# Side-chain swaps in a minibinder against ATP synthase subunit delta

The surface covered by this binder was a mostly helical patch on ATP synthase subunit delta from Mesomycoplasma hyopneumoniae. Leucine, isoleucine, valine and phenylalanine gave it a nonpolar character, alongside a run of asparagine and glutamine and a few charged residues. The binder was a helical minibinder of 89 residues.

Target sequence: MYLYKKNYYGYAESLLDISISENNVEKYINDCFFILSIIQNNQVLILLFKSHFVGKQEKFNIIDKIFSAKIEKILVNFLKVIAKNNLFLHYKQILLKYIKLANSHLSQTWGEIETAFPISSVMTSSFESILSKKLGKKVHLRHKINSKLISGIRIIVDNQIFENSLFSELKLLKQNLKKHLITKNDL

Starting binder sequence: DDDDDDDSDYEEEAEELGEKYGVDPSSILILVLAIKIFKKNPEELKEFYKAVKKLYKKLKKEIEEEGDDASDSQKYQLKVLEVLLKVMN

This is the structural model for those sequences.
Amino acid sequence: MYLYKKNYYGYAESLLDISISENNVEKYINDCFFILSIIQNNQVLILLFKSHFVGKQEKFNIIDKIFSAKIEKILVNFLKVIAKNNLFLHYKQILLKYIKLANSHLSQTWGEIETAFPISSVMTSSFESILSKKLGKKVHLRHKINSKLISGIRIIVDNQIFENSLFSELKLLKQNLKKHLITKNDL
Amino acid sequence: DDDDDDDSDYEEEAEELGEKYGVDPSSILILVLAIKIFKKNPEELKEFYKAVKKLYKKLKKEIEEEGDDASDSQKYQLKVLEVLLKVMN
């Protein structure tokens, strides 16, 4: 039975948890792209980390000399952990998985906005902005029409239901945005 | 930290060739680190040299096969490997 890359992705998930707890996910994404760029342009690094002749302490020293002044310290330590566990050859899979998880985290605080009537993508973005401020994280809303709604708008995000409590703020925003933005952003 | 008995000769050569071939200082740092590590053992250096030659030949063939579609990164890496191979010889 072949493993499903579970060992590799566990490291990416751990890095995600750390970057979330640091409230620094976007910086870690940028640093991961930097690491990928350096290694992709210098494939001799792969030969160094692949070699059985290079000890773990020497691999740590290499990581420090190349990266310690350029990326977050925790991410330097992360690279050392994957090198220590003989997983450096999988650096690309691990870092790309982190970037995918991190991008999903930044956009996957998913909720639904149900309305009895159609709304534009601009109006959906306005709801996302208001909710993001209230919840302290980036919210992405999927729109559904539900003709059975009595209140006209229902938002479910993060296992919370918002009815009527956002309605007056959203009415004012809808009126202002409808004049100026909705027809411009219908691409 | 302990260096440097013979290190300055190949470091200077790597820097000079790097400028000639358009290789950035960050890549030269990596090349010098690699040589320092493998130079400690002649058998390890020999195996490293063989691996670098394999990588160079594979990359050169890929660039030739892709022609105008070959990426700037592939072409840059070929330059880096050329510098490394010259310094190791």
């Amino acid at each position: 039975m072949y493993l499903y890359k579970k060992n590799y992705y566990g490291y990416a998930e751990s890095l995600l948890d750390i970057s979330i707890s640091e409230n620094n996910v976007e910086k870690y994404i940028n640093d991961c792209f930097f690491i990928l760029s350096i290694i992709q342009n210098n494939q001799v690094l792969i030969l160094l980390f692949k070699s059985h002749f290079v000890g773990k302490q020497e691999k740590f020293n290499i990581i420090d000399k190349i990266f310690s002044a350029k990326i977050e310290k925790i991410l330097v330590n992360f690279l050392k952990v994957i090198a220590k566990n003989n997983l450096f050859l999988h650096y690309k899979q691990i870092l790309l998985k982190y970037i995918k998880l991190a991008n999903s985290h930044l956009s996957q605080t998913w909720g639904e906005i149900e309305t009895a009537f159609p709304i534009s993508s601009v109006m959906t973005s306005s709801f996302e902005s208001i909710l993001s401020k209230k919840l302290g994280k980036k919210v992405h809303l999927r729109h559904k029409i539900n003709s059975k709604l009595i209140s006209g708008i229902r938002i479910i995000v993060d296992n919370q239901i918002f009815e009527n409590s956002l309605f007056s703020e959203l009415k004012l925003l809808k009126q202002n945005l409808k004049k100026h933005l909705i027809t411009k952003n219908d691409l | 930290d302990d260096d440097d008995d013979d290190d300055s000769d190949y470091e200077e050569e790597a820097e000079e060739l790097g400028e000639k071939y358009g290789v950035d200082p960050s890549s030269i740092l990596i090349l010098v680190l690699a040589i320092k590590i493998f130079k400690k053992n002649p058998e390890e250096l020999k195996e490293f040299y063989k691996a670098v030659k394999k990588l160079y030949k594979k990359l050169k063939k890929e660039i030739e096969e892709e022609g105008d579609d070959a990426s700037d990164s592939q072409k840059y890496q070929l330059k880096v490997l050329e510098v490394l191979l010259k310094v190791m010889n």

All structures here were computed, and every verdict on binding is a prediction drawn from a modelled interface, not a measurement.

At the start, binder helix 2 lay against target residues including L45, L48, I62 and I66. Helix 3 met target Q43, V44, L47 and F53, and helix 4 reached target N41, Q43 and V44. Each round made one swap in the baseline, the best design up to that point.

## Round 1: I30A

Replacing I30 in binder helix 2 with alanine sharply decreased predicted affinity. The isoleucine had rested against target N42, L45 and I66, whereas the variant could not be placed on the target with confidence. Alanine's lone methyl group probably could not fill the space between these residues. The starting design remained the baseline.

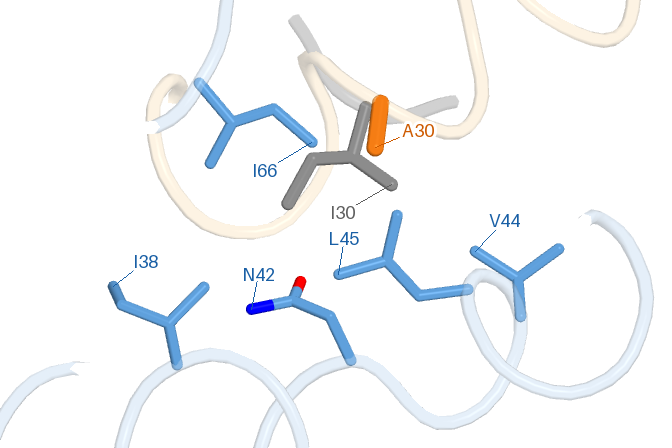
I30A, with the old side chain in gray, the new one in orange, and target I38, N42, V44, L45 and I66 in blue. Each close-up shows one of several predicted models, with close polar atoms joined by dashes; the description keeps to bonds found in a majority of the models.

## Round 2: S26I

The S26I variant, altered one turn earlier in helix 2, outperformed the baseline in silico. Serine had made no lasting contact, but isoleucine settled against target F34 and I38. Farther along, binder I37 and N41 gained contact with target F53. A branched hydrocarbon plausibly covered nonpolar surface that the small, polar serine had left unused. S26I was carried forward.

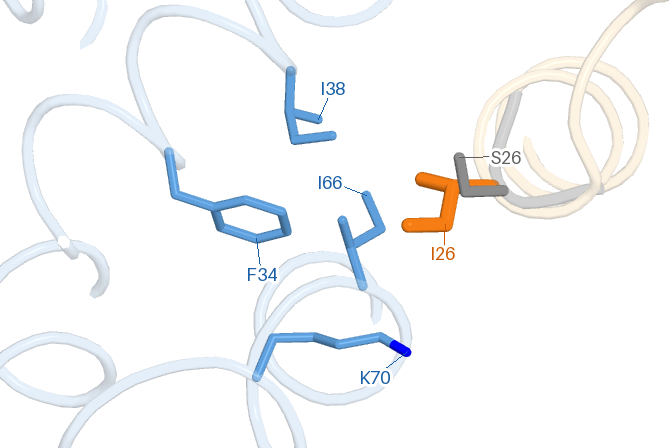
S26I beside target F34, I38, I66 and K70.

## Round 3: Y76N

With Y76N in helix 4, the binder was predicted to bind more weakly. Tyrosine had leaned on target N41, while asparagine only grazed target N41 and I150, and binder F38 lost contact with target S51. The broad ring seems to have offered more useful surface than a short amide, even beside a polar partner. The swap was dropped.

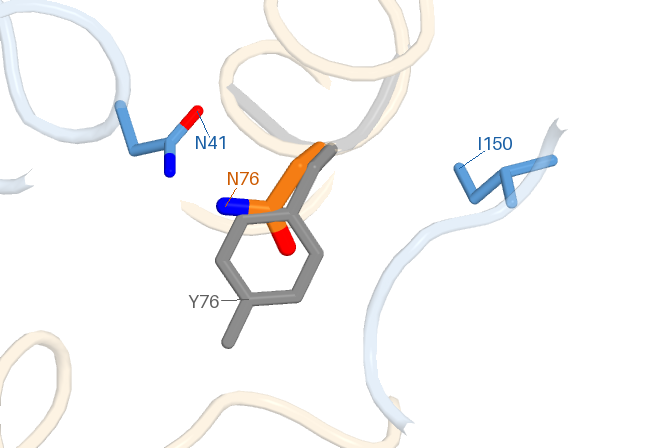
Y76N with target N41 and I150.

## Round 4: A34G

The predicted effect of A34G in helix 2 was negative. Alanine's methyl group had sat against target L48, which glycine hardly reached. A new contact between binder L29 and target K65 evidently did not compensate. Glycine also tends to destabilize helices, so both poorer packing and added flexibility may have contributed. Alanine stayed.

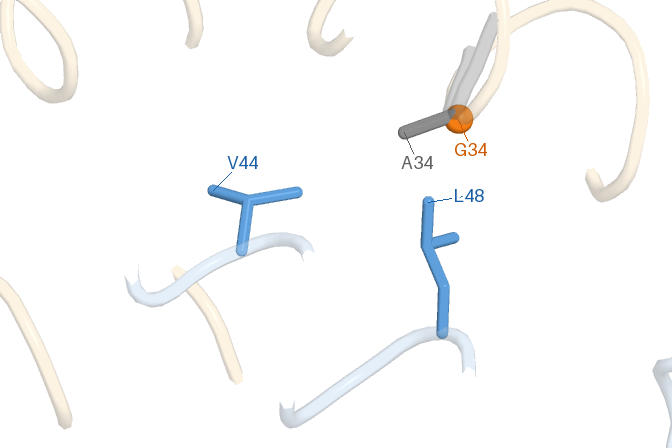
A34G near target V44 and L48.

## Round 5: F48V

F48V, in helix 3, ranked far lower than the baseline. Phenylalanine had covered target V44 and L47, but valine merely brushed target S51. The binder shifted, and although its I37 gained target L48, its A34, I37 and F38 lost target L48, F53 and S51, respectively. The large ring probably helped to seat the neighbouring helix as well as its own, and it was retained.

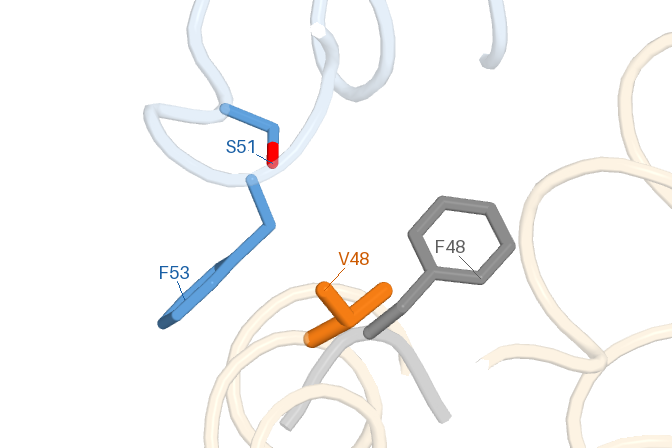
F48V with target S51 and F53.

## Round 6: Q77N

Predicted affinity increased with Q77N in helix 4. Glutamine had touched target N41 and Q43 and formed a hydrogen bond to the backbone of target Q40. Asparagine kept these interactions and also bonded to the backbone of target Q43. Elsewhere, binder L29 met target K65, binder L55 met target L47, and binder S73 bonded to the target Q40 backbone.

Shortening the side chain by one methylene group may have placed the same amide at a better distance from the target's main chain. Q77N joined S26I in the baseline.

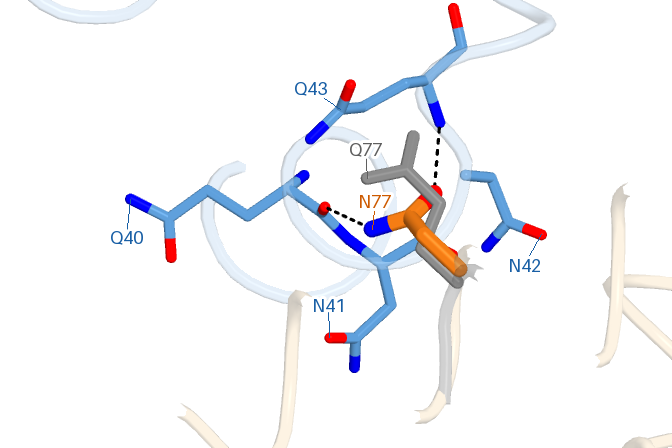
Q77N alongside target Q40, N41, N42 and Q43.

## Round 7: E15K

Reversing a charge in helix 1 with E15K left predicted affinity essentially unchanged. Neither residue engaged the target consistently. Some contacts changed elsewhere, with binder I26 gaining target I66 and binder I37 losing target F53 and E58, for example, but there was no clear net effect. The swap was not kept.

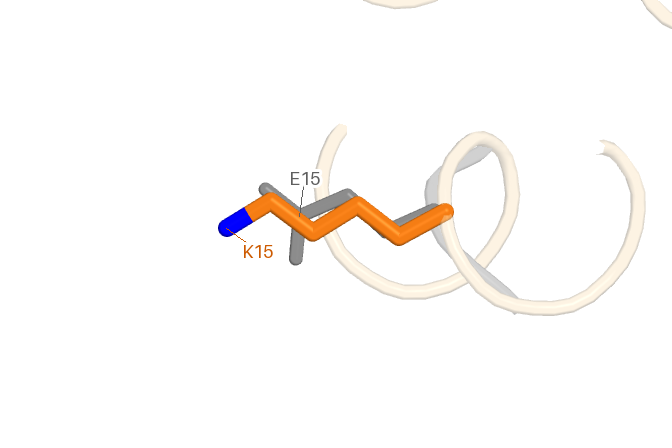
E15K, with no target residue near enough to be drawn.

## Round 8: D9K

D9K, also in helix 1, ranked about level with the baseline. Aspartate had no stable partner on the target, and lysine found none, which suggests that charge mattered little this far from the interface. The baseline stood.

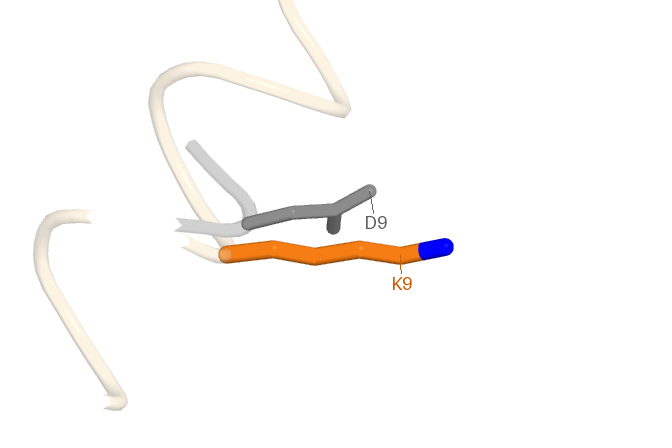
D9K, with no target residue within drawing range.

## Round 9: L81Y

The L81Y variant underperformed in silico by a wide margin. This helix 4 leucine had made no persistent target contact, and tyrosine only skimmed target Q43. The binder nevertheless shifted: its F38 lost target V54, its L55 lost target Q43, and its S73 lost the bond to the target Q40 backbone. The bulkier ring may have disturbed the packing that positioned the binder's helices. Leucine was kept.

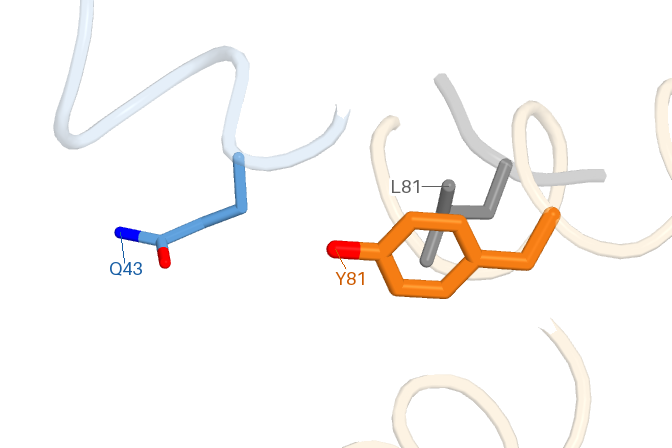
L81Y next to target Q43.

## Round 10: F38N

After the F38N swap in helix 2, the binder was predicted to bind far more weakly. Phenylalanine had nestled among target L48, S51, F53 and V54. The variant adopted a different pose, with asparagine against target L166. A small polar amide was presumably a poor substitute for a ring on this largely nonpolar patch. The swap was discarded.

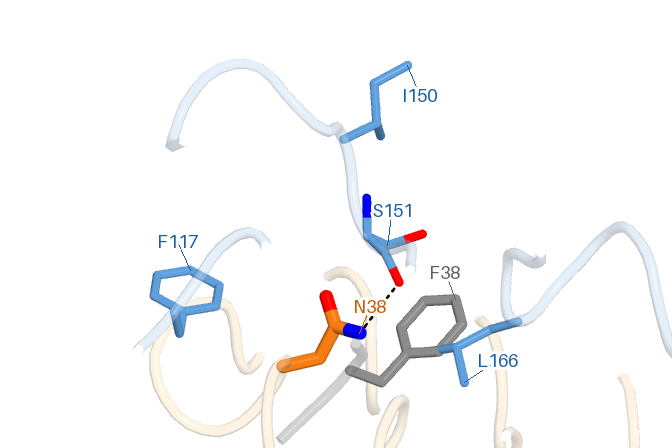
F38N with target F117, I150, S151 and L166.

## Round 11: S73A

The predicted effect of S73A in helix 4 was neutral. Serine had formed hydrogen bonds to target N41 and the target Q40 backbone. Alanine lost these, while its own backbone bonded to target E163. Either the new bond compensated, or the hydroxyl had contributed little, as is common when water competes for the same partners. Serine remained in the baseline.

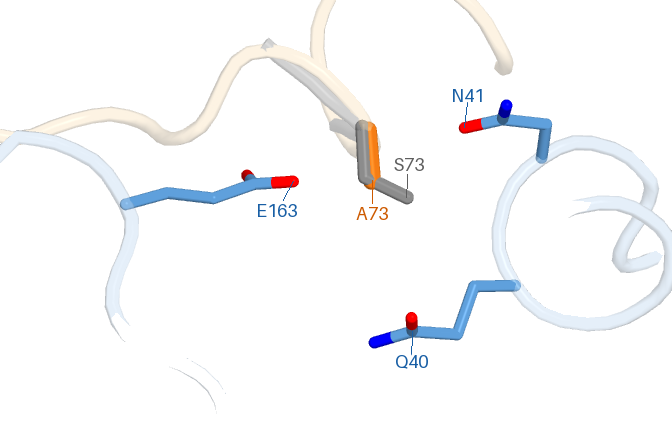
S73A near target Q40, N41 and E163.

## Round 12: D6E

D6E performed much like the baseline in silico. The swap lengthened an acidic side chain early in helix 1 without changing its charge, and neither version held a contact with the target. It was not carried forward.

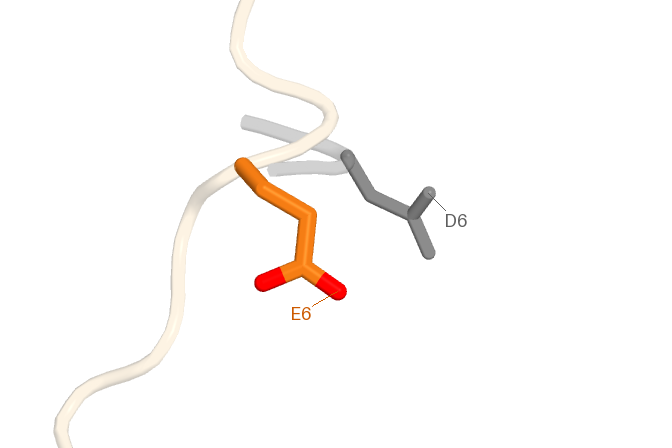
D6E, with no target residue close enough to appear.

## Round 13: L55A

Trimming a helix 3 side chain with L55A made little difference to predicted affinity. Leucine had touched target Q43 and L47, and alanine retained only the latter. Binder A51 lost target L47, while binder L31 gained target V44. The leucine's bulk appeared dispensable, perhaps because the surrounding contacts could adjust. The baseline was unchanged.

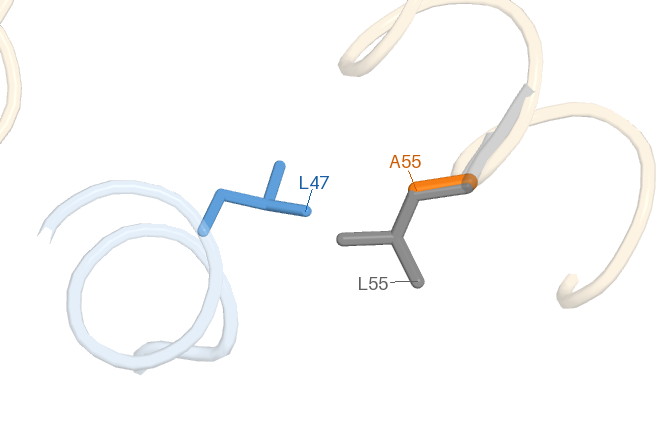
L55A beside target L47.

## Round 14: E44L

E44L, in helix 3, had a strongly negative predicted effect. Both glutamate and leucine lay against target F53, but the binder shifted, its I37 and F38 lost that same ring, and its L55 lost target Q43. Leucine is ordinarily a good neighbour for phenylalanine. Here it may have displaced other partners, although the contacts do not establish why the pose moved. Glutamate stayed.

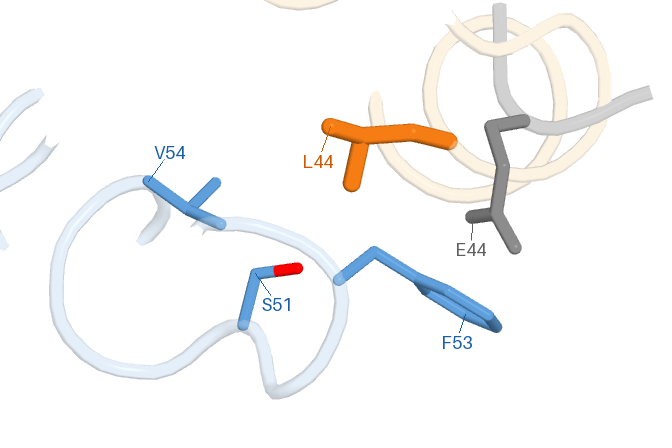
E44L with target S51, F53 and V54.

## Round 15: K75I

The K75I variant was predicted to bind about as tightly as the baseline. This helix 4 lysine had been close to the similarly charged target K148, whereas isoleucine made no sustained contact. Binder I26 gained target I66, and binder L29 lost target K65. Any repulsion between the flexible lysines was probably mild, and the swap was not adopted.

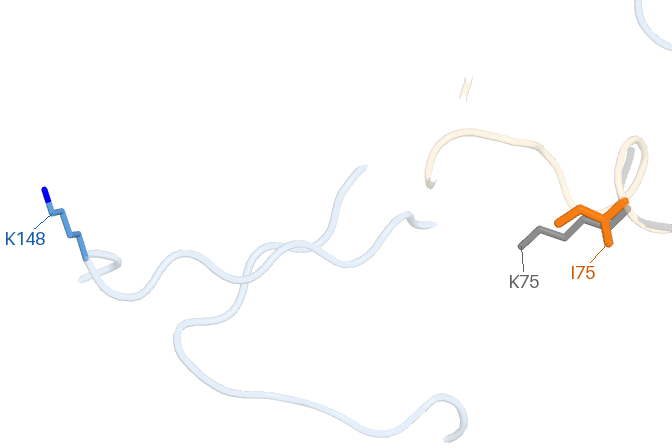
K75I and target K148.

## Round 16: S73L

S73L, in helix 4, ranked lower than the baseline. Leucine pressed against target Q40 and N41 without serine's hydrogen bonds, and binder K36 came near the like charge of target K65. Since alanine had been tolerated here, loss of the hydroxyl alone is an unlikely explanation. Nonpolar bulk beside the target's amides was more probably the difficulty. The swap was rejected.

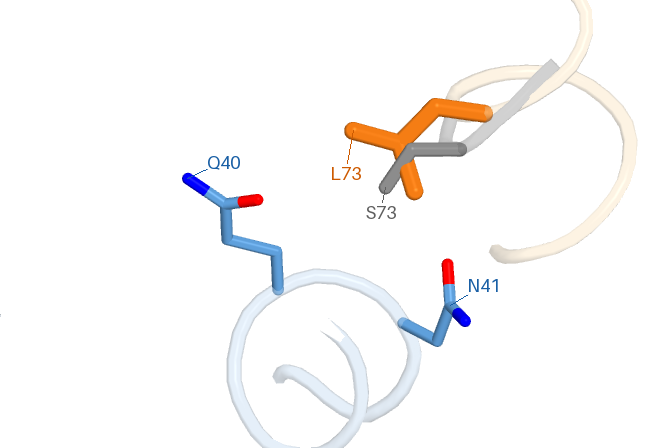
S73L beside target Q40 and N41.

## The final design

The best design was S26I/Q77N, which ranked far higher than the starting binder and had a confidently predicted interface.

Final binder sequence: DDDDDDDSDYEEEAEELGEKYGVDPISILILVLAIKIFKKNPEELKEFYKAVKKLYKKLKKEIEEEGDDASDSQKYNLKVLEVLLKVMN

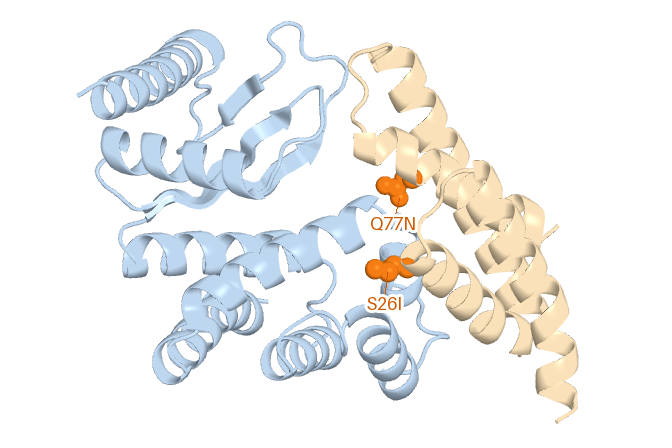
The whole final complex, with the target in pale blue, the binder in pale orange and the S26I/Q77N side chains as orange spheres.

## What this target wants from a binder

The predictions favored a well-filled nonpolar face on binder helices 2 and 3. Isoleucine suited position 26, near target I38, and position 30, against target L45 and I66. Alanine at 34 supplied a methyl group for target L48. Phenylalanine suited both position 38, among target L48, F53 and V54, and position 48, over target V44 and L47.

Along the target's polar stretch from Q40 to Q43, the models preferred asparagine at binder position 77 for hydrogen bonds to the target backbone, tyrosine at 76, and a small residue at 73. They also favored keeping binder E44 and L81, where leucine and tyrosine, respectively, shifted the pose.

The predictions argued against shrinking binder I30, F38 or F48, placing glycine at 34, or adding nonpolar bulk at 73. The swaps tried in helix 1 and at binder positions 55 and 75 were tolerated but brought no predicted gain.